Engineer: The target is the addiction module toxin RelE from Planctomycetota.

Target sequence: MSGYNIHEDNSSYERALKRLTKKYPHAGQDIKEECERIKHGSNIGNCIPGSGCKFHKLEVASSDLQRSKKNSFRVIFYSLEPKDLWLLFCYFKGEQQSVPLQDLWDMAKELNIKQ

Starting binder sequence: PPNLYELTEENREIGAKAYAEHLRKYKNGEPGHIPEFVVELFPKMSEAQFDRFLARAEKLAAQ

Co-folded model of the target and the binder:
């Protein structure tokens, strides 16, 4: 069993992606390509300290920025046990250093995971 | 000008031309290039300045 189920249809992520693509028109494609690799077992990024590894931060190379290591997007996943990941947020590394942990928990609360 | 990282009217125009070239290259899936000075200008722009920058770049790209 490798890979993850990725849930991308949530409002916090959709709003963040819309803002990001205004400046970097191919950001959605870049993130989607990386998500496909994650579904097949790729690394989901680094645990965000203080979150109990409920949030992971993944760097995604930007085709708008020649895939430079310096200029990448950051995508934040909410990870549930077992293998489900929710896209919570994304941003450009050069414009935002971090996301406050409370904001991430608020975004996770907005997810309607109740069935 | 040597201070391309400053938000001036001249640098906005230079940046819009460079961004337009990127848009033309990416129209059909070619690798793009947004120069680093343009990326550094983005957070210095107000929303109104950015909207005008983007509109200008899109107009240039359509030429």
């Amino acid at each position: 069993m490798s890979g993850y189920n990725i849930h991308e249809d949530n409002s916090s992520y959709e709003r963040a992606l819309k803002r990001l693509t205004k400046k970097y028109p191919h950001a959605g494609q870049d993130i989607k390509e990386e998500c496909e690799r994650i579904k097949h077992g790729s690394n989901i990024g680094n645990c965000i300290p203080g979150s109990g590894c409920k949030f992971h931060k993944l760097e995604v190379a930007s085709s708008d920025l020649q895939r430079s290591k310096k200029n990448s997007f950051r995508v934040i996943f909410y990870s549930l046990e077992p293998k489900d990941l929710w896209l919570l947020f994304c941003y450009f590394k050069g414009e935002q250093q971090s996301v406050p942990l409370q904001d991430l928990w608020d975004m996770a609360k907005e997810l309607n995971i109740k069935q | 000008p040597p201070n391309l990282y400053e938000l001036t009217e001249e640098n906005r125009e230079i940046g819009a031309k460079a961004y337009a070239e990127h848009l033309r290259k990416y129209k059909n899936g070619e690798p793009g290039h947004i120069p680093e000075f343009v990326v550094e200008l983005f957070p210095k722009m107000s929303e109104a300045q950015f909207d005008r920058f983007l509109a200008r770049a899109e107009k240039l790209a359509a030429q």

Analyst: Every structure and binding outcome here is computed, and none has been checked by experiment.

Engineer: What does H22P, in the binder's first helix, do?

Analyst: Predicted affinity decreases. Neither this design nor the starting one has a reliable placement on the target, so contacts cannot explain the drop. Proline lacks a backbone NH and may disturb the helix.

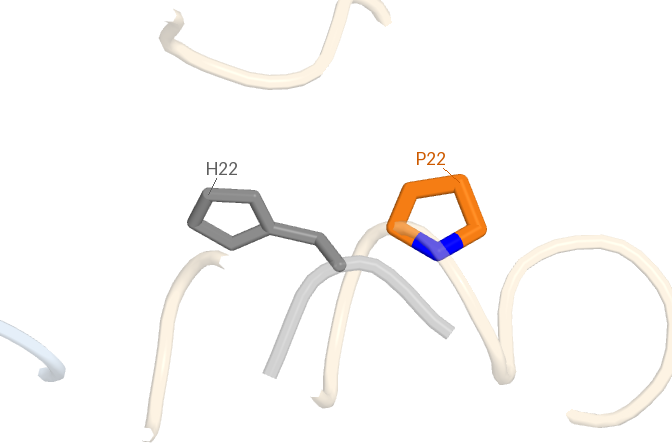
H22P with the old binder overlaid on the new pose, using gray for the old side chain, orange for the new and blue for target residues, though none is near enough to appear here. Here and below, any dashes link polar atoms that lie close in one sampled model; the text goes by what most predictions agree on, which may be fewer bonds.

Engineer: How about L23M in the first helix with F42L in the second?

Analyst: Computed binding goes down relative to the start. Both positions stay hydrophobic, though 42 loses its aromatic ring. The binding mode remains uncertain, and I cannot assign the loss to either replacement.

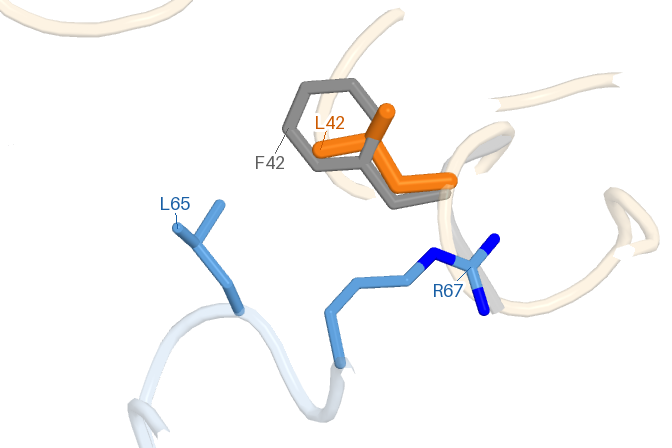
F42L near target L65 and R67, with the old binder overlaid on the new pose.

Engineer: And I34V, in the loop between those helices?

Analyst: This is expected to be a weaker binder than the starting design. Valine is one carbon smaller than isoleucine, but without a dependable model of the complex, I cannot say what that carbon would touch.

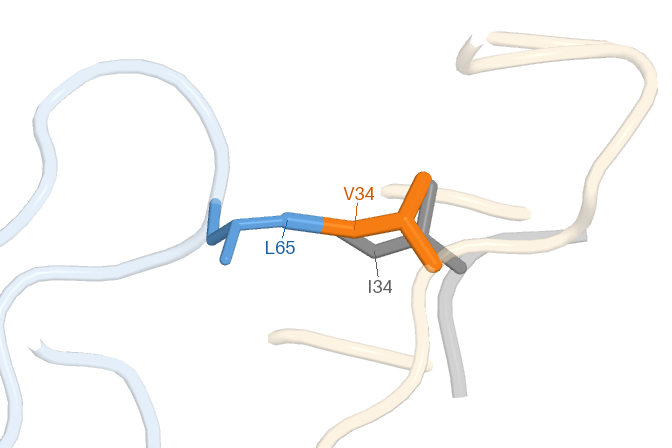
I34V near target L65, with the old binder overlaid on the new pose.

Engineer: What if V39I in the second helix is paired with F50M in the third?

Analyst: The pair lowers predicted affinity. One side chain grows a little, and the other trades a rigid ring for a flexible chain. No trustworthy interface emerges to show which matters.

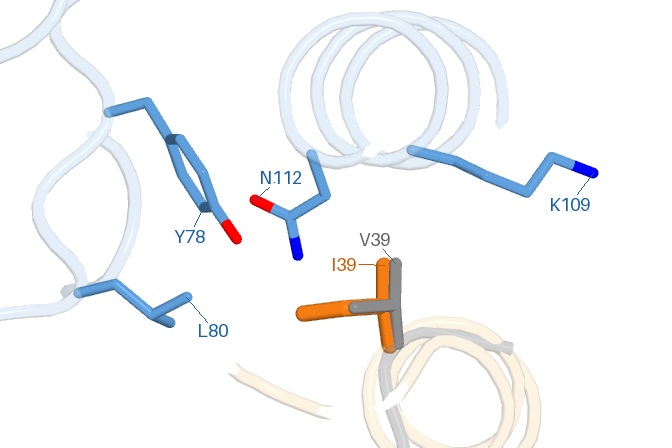
V39I near target Y78, L80, K109 and N112, with the old binder overlaid on the new pose.

Engineer: Suppose those two helices take V39M and L54V.

Analyst: Computed binding falls below that of the start. Valine generally suits a helix less well than leucine, which might contribute, but the binder's position is too uncertain for an explanation from contacts.

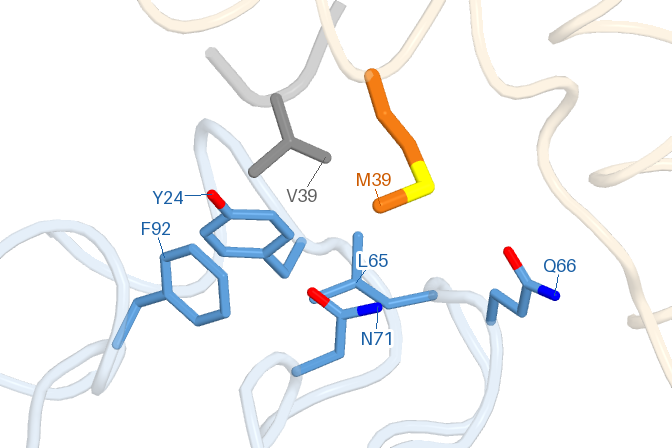
V39M with target Y24, L65, Q66, N71 and F92.

Engineer: What happens with G32A in the loop?

Analyst: Predicted affinity decreases, and the binder still has no settled site. Glycine allows backbone angles that alanine disfavors, so the loop may need that freedom, although this is only an inference.

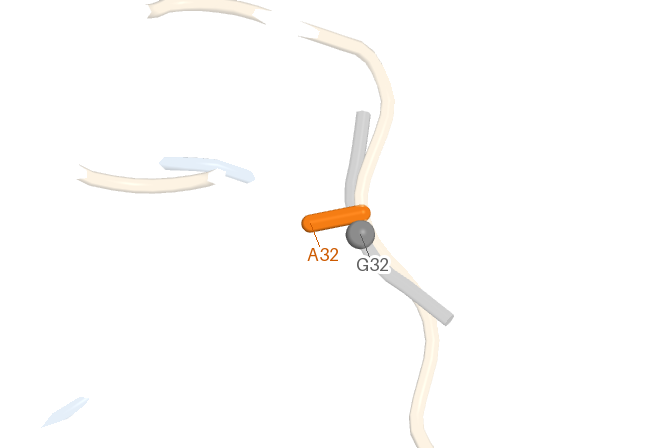
G32A with the old binder overlaid on the new pose and no target residue near enough to appear.

Engineer: How do E36R and F42P, both in the second helix, fare?

Analyst: They are expected to make a weaker binder, so the starting sequence remains the best design so far. A charge is reversed and a proline enters a helix. Either could be costly, and the unresolved docking offers no way to choose.

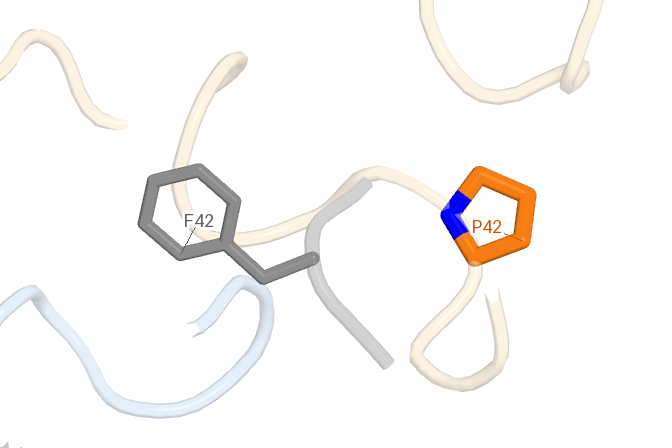
F42P with the old binder overlaid on the new pose and no target residue near enough to appear.

Engineer: What about P43L in the second helix together with F50M in the third?

Analyst: Predicted affinity increases sharply, and the binder now takes up a well-defined position. Its L43 rests against target E95, and its M50 lies along target K23. Both target residues are charged, but the carbon stretches of their side chains can support nonpolar packing.

Removing proline may also steady the second helix. F50M did not improve the start when paired with V39I, which makes P43L tempting to credit, but neither is tested alone. Both carry forward in the best design so far.

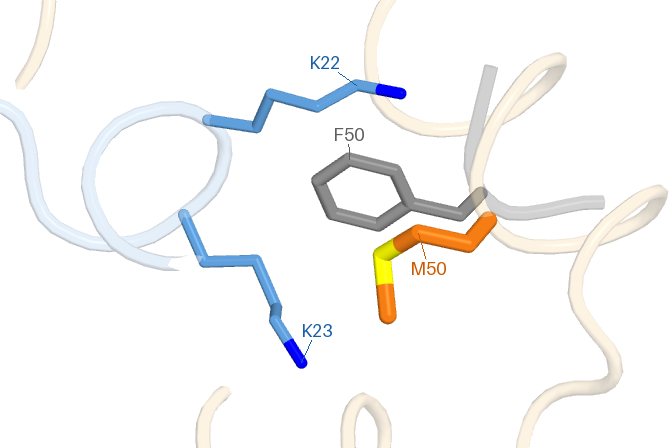
F50M with target K22 and K23.

Engineer: On that design, what does Y19L in the first helix do?

Analyst: Computed binding goes down steeply. Binder Y19 hydrogen-bonds to the backbone of target K22 and K23, whereas with leucine the whole complex becomes uncertain. Leucine has neither the hydroxyl nor the ring, and this design cannot separate those losses. Tyrosine stays.

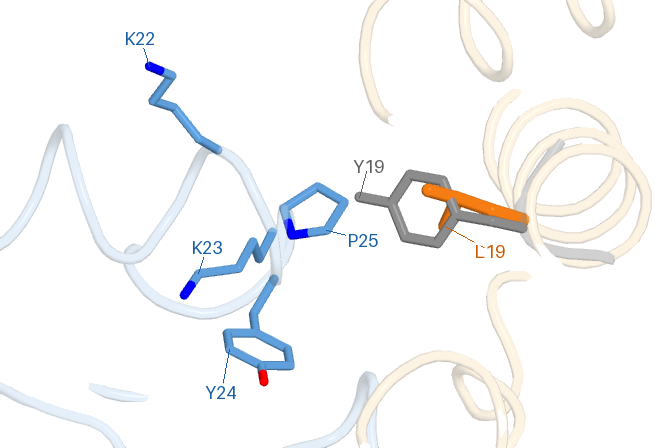
Y19L overlaid on the earlier design's pose, with target K22, K23, Y24 and P25.

Engineer: And H33F in the loop with E36D in the second helix?

Analyst: This is expected to be a stronger binder, and both replacements are kept. Binder F33 leans on target Q66, as the histidine did, and its less polar ring may fit that surface better. Binder E36 only grazed target R67, and the shorter D36 has no consistent target contact. The contacts change too little to establish which replacement brings the gain.

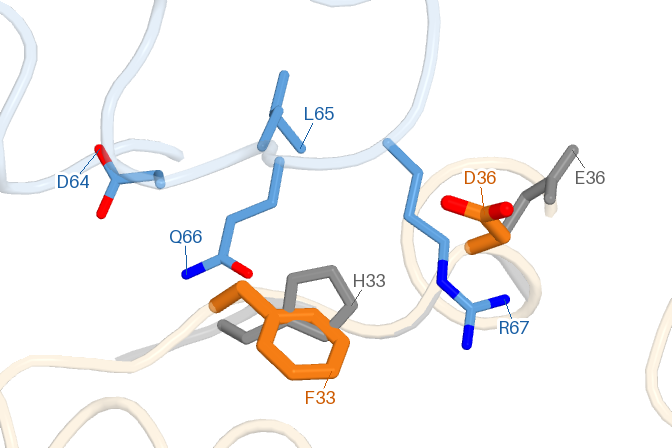
H33F and E36D with target D64, L65, Q66 and R67.

Engineer: What comes of Y19G combined with V39I?

Analyst: Predicted affinity drops far below that of the best design so far. Before, binder Y19 lies against target K23 and bonds to the backbone there and at K22, while binder V39 meets target F92. Afterwards there is no credible binding mode. Losing the whole side chain at 19 is a plausible cause, given Y19L, but the bulkier isoleucine could contribute.

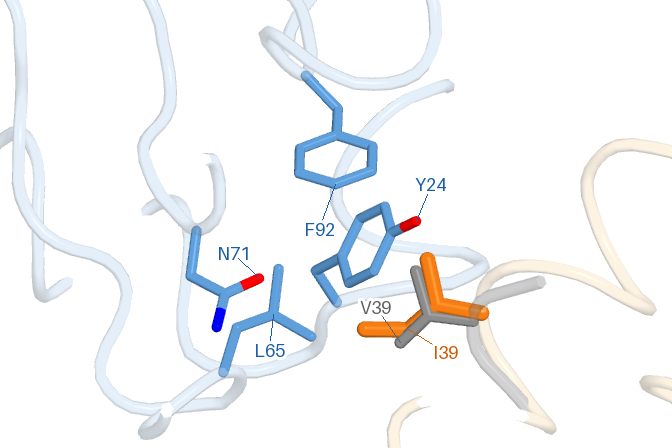
V39I overlaid on the earlier design's pose, with target Y24, L65, N71 and F92.

Engineer: How does H22Y, in the first helix, compare?

Analyst: Computed binding goes up. The binder's histidine formed a hydrogen bond to target D64. Tyrosine also bonds to D64, adds a hydrogen bond to target H26, and settles against target P25 and D64. Its longer reach seems to suit this spot, offering a ring to the proline and a hydroxyl to the polar neighbors. H22Y joins the best design so far.

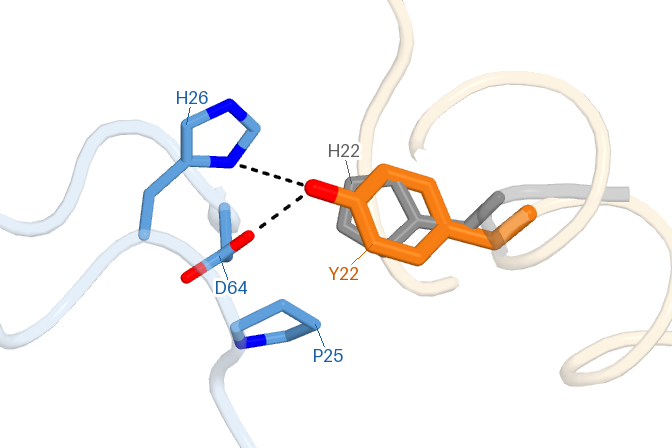
H22Y with target P25, H26 and D64.

Engineer: What about neighboring replacements in the second helix, F42M and L43Y?

Analyst: A much weaker binder is expected. Binder F42 covers target K23 and Y24, but methionine retains only Y24. At 43, tyrosine touches the same target residues as leucine: F92, G94 and E95.

Elsewhere, binder Y19 loses its bond to the target K22 backbone, binder Y22 loses its bond to target H26, and binder I34 no longer packs against target D64. A new salt bridge from binder D51 to target K22 does not compensate. The pair may shift the binder enough to loosen distant contacts, and neither replacement is kept.

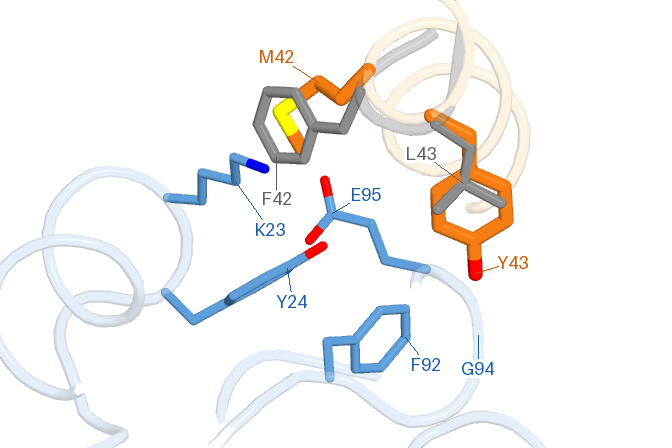
L43Y and F42M with target K23, Y24, F92, G94 and E95.

Engineer: Take Y26V in the first helix with G32H in the loop.

Analyst: Predicted affinity decreases. Binder Y26 spans target P25 and H26, while the smaller valine reaches only H26. Binder G32 brushes target S63 and D64, and histidine just skims S63. The salt bridge between binder D51 and target K22 appears here too, again without a net gain. Losing the ring against proline could explain the result, as could restricting the loop.

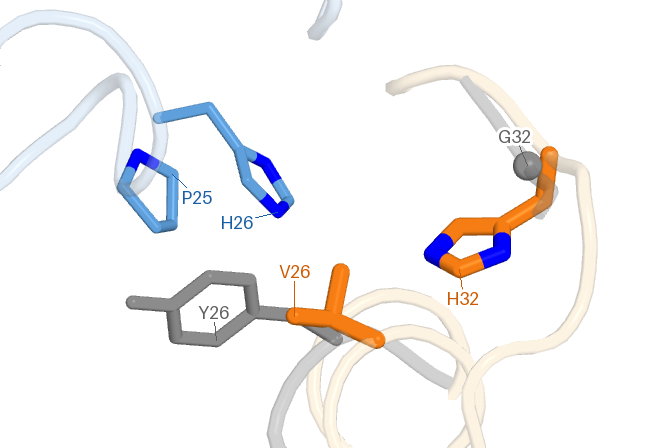
Y26V and G32H with target P25 and H26.

Engineer: What do Y19A and F33L do together?

Analyst: Computed binding falls by a wide margin, and the binder's placement becomes unreliable. In the best design so far, Y19 bonds to the backbone of target K22 and K23, and F33 lies across target D64, L65 and Q66. This design removes an aromatic ring from both patches. The earlier results at 19 suggest alanine could be enough to cause the loss, so little can be concluded about leucine at 33.

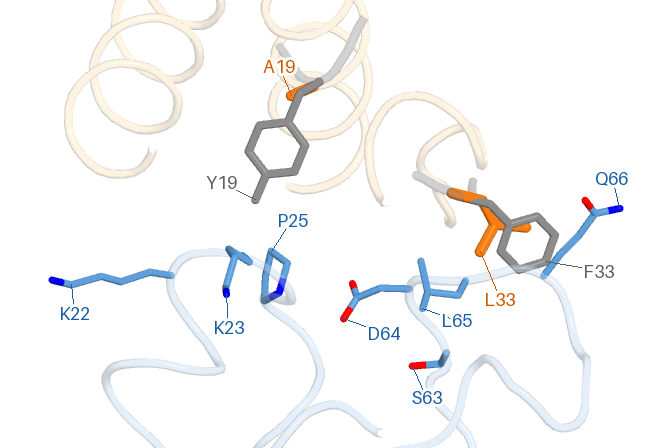
F33L and Y19A overlaid on the earlier design's pose, with target K22, K23, P25 and S63 to Q66.

Engineer: What if I34V is now paired with L43F?

Analyst: The combination lowers predicted affinity. Binder V34 preserves the main-chain hydrogen bond with target D64 and the packing against D64 and L65, but loses isoleucine's contact with target Y24. Binder F43 meets target F92, G94 and E95 just as leucine does, so the larger ring finds no new partner. The shorter reach at 34 is a reasonable suspect, since I34V also lowered computed binding in the starting design, but its share is not isolated here.

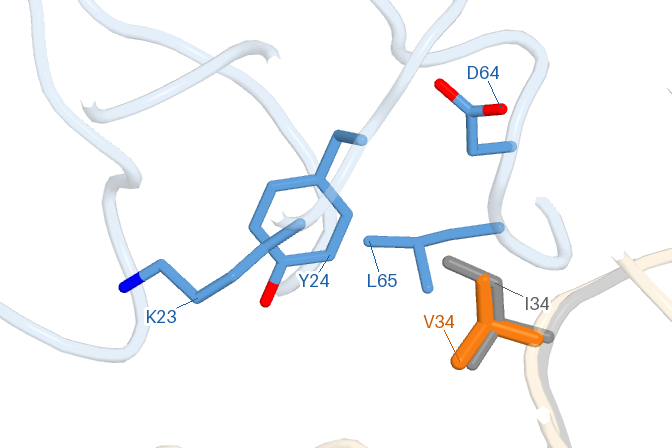
I34V with target K23, Y24, D64 and L65.

Engineer: And F33P by itself?

Analyst: It is expected to be a far weaker binder. Proline still touches target L65 and Q66 but gives up phenylalanine's contact with D64, and binder Y22 loses its hydrogen bond to target H26. A small ring tied to the backbone probably covers less surface and may reshape the loop, with effects reaching the first helix. Phenylalanine stays.

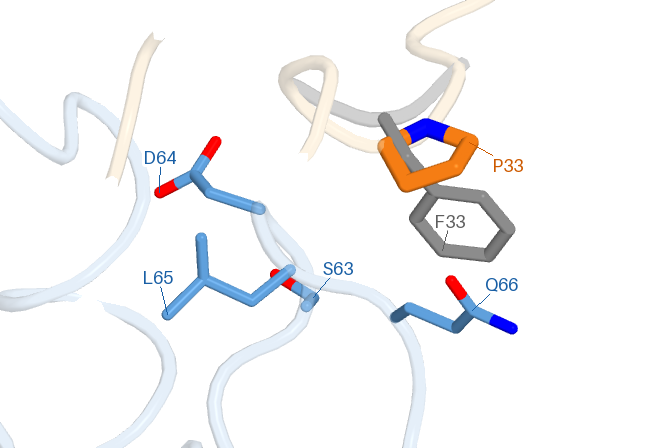
F33P with target S63, D64, L65 and Q66.

Engineer: What does Y19F do?

Analyst: Predicted affinity is essentially unchanged. Without the hydroxyl, the hydrogen bonding to the backbone of target K22 and K23 disappears. Binder F19 lies against K23 instead, and binder L54 gains a contact with that same lysine. Since leucine fares so much worse, as do the designs containing glycine or alanine, the aromatic ring appears to matter more than the hydroxyl. With no clear gain, the best design so far retains tyrosine.

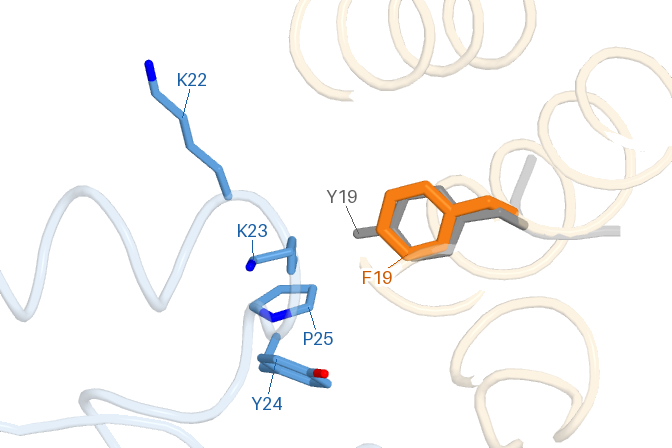
Y19F with target K22, K23, Y24 and P25.

Engineer: Which design comes out best overall?

Analyst: The one carrying H22Y, H33F, E36D, P43L and F50M. Its predicted affinity is far above that of the start, and its modelled interface is well defined.

Final binder sequence: PPNLYELTEENREIGAKAYAEYLRKYKNGEPGFIPDFVVELFLKMSEAQMDRFLARAEKLAAQ

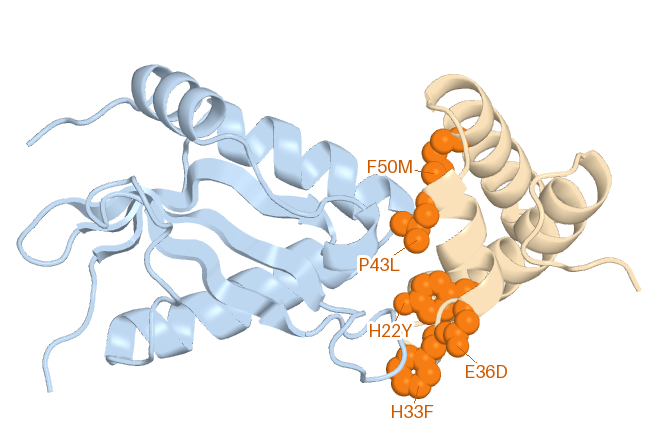
The whole final complex, with the target in pale blue, the binder in pale orange and side chains that differ from the start as orange spheres.

Engineer: So what does this target want from a binder?

Analyst: The predictions favor aromatic and other nonpolar side chains around the target's K22 to H26 stretch. Binder position 19 needs a ring, either tyrosine or phenylalanine. Tyrosine at 22 links target P25, H26 and D64, and tyrosine at 26 covers P25 and H26. Binder F42 lies on target K23 and Y24, while M50 and L54 meet K23 and K22, respectively.

Along the target's D64 to Q66 loop, they favor phenylalanine at binder position 33 and isoleucine at 34, which bonds backbone to backbone with D64 and also reaches target Y24. Binder V39 and L43 supply aliphatic packing against target F92, with L43 extending to G94 and E95.

The predictions argue against a nonaromatic residue at 19, proline at 22 or 33, and shortening 34. Shrinking 26 or 42, enlarging 39 and placing an aromatic ring at 43 also look unfavorable, though that evidence comes only from paired replacements. An added salt bridge to target K22 does not make up for lost packing in these models.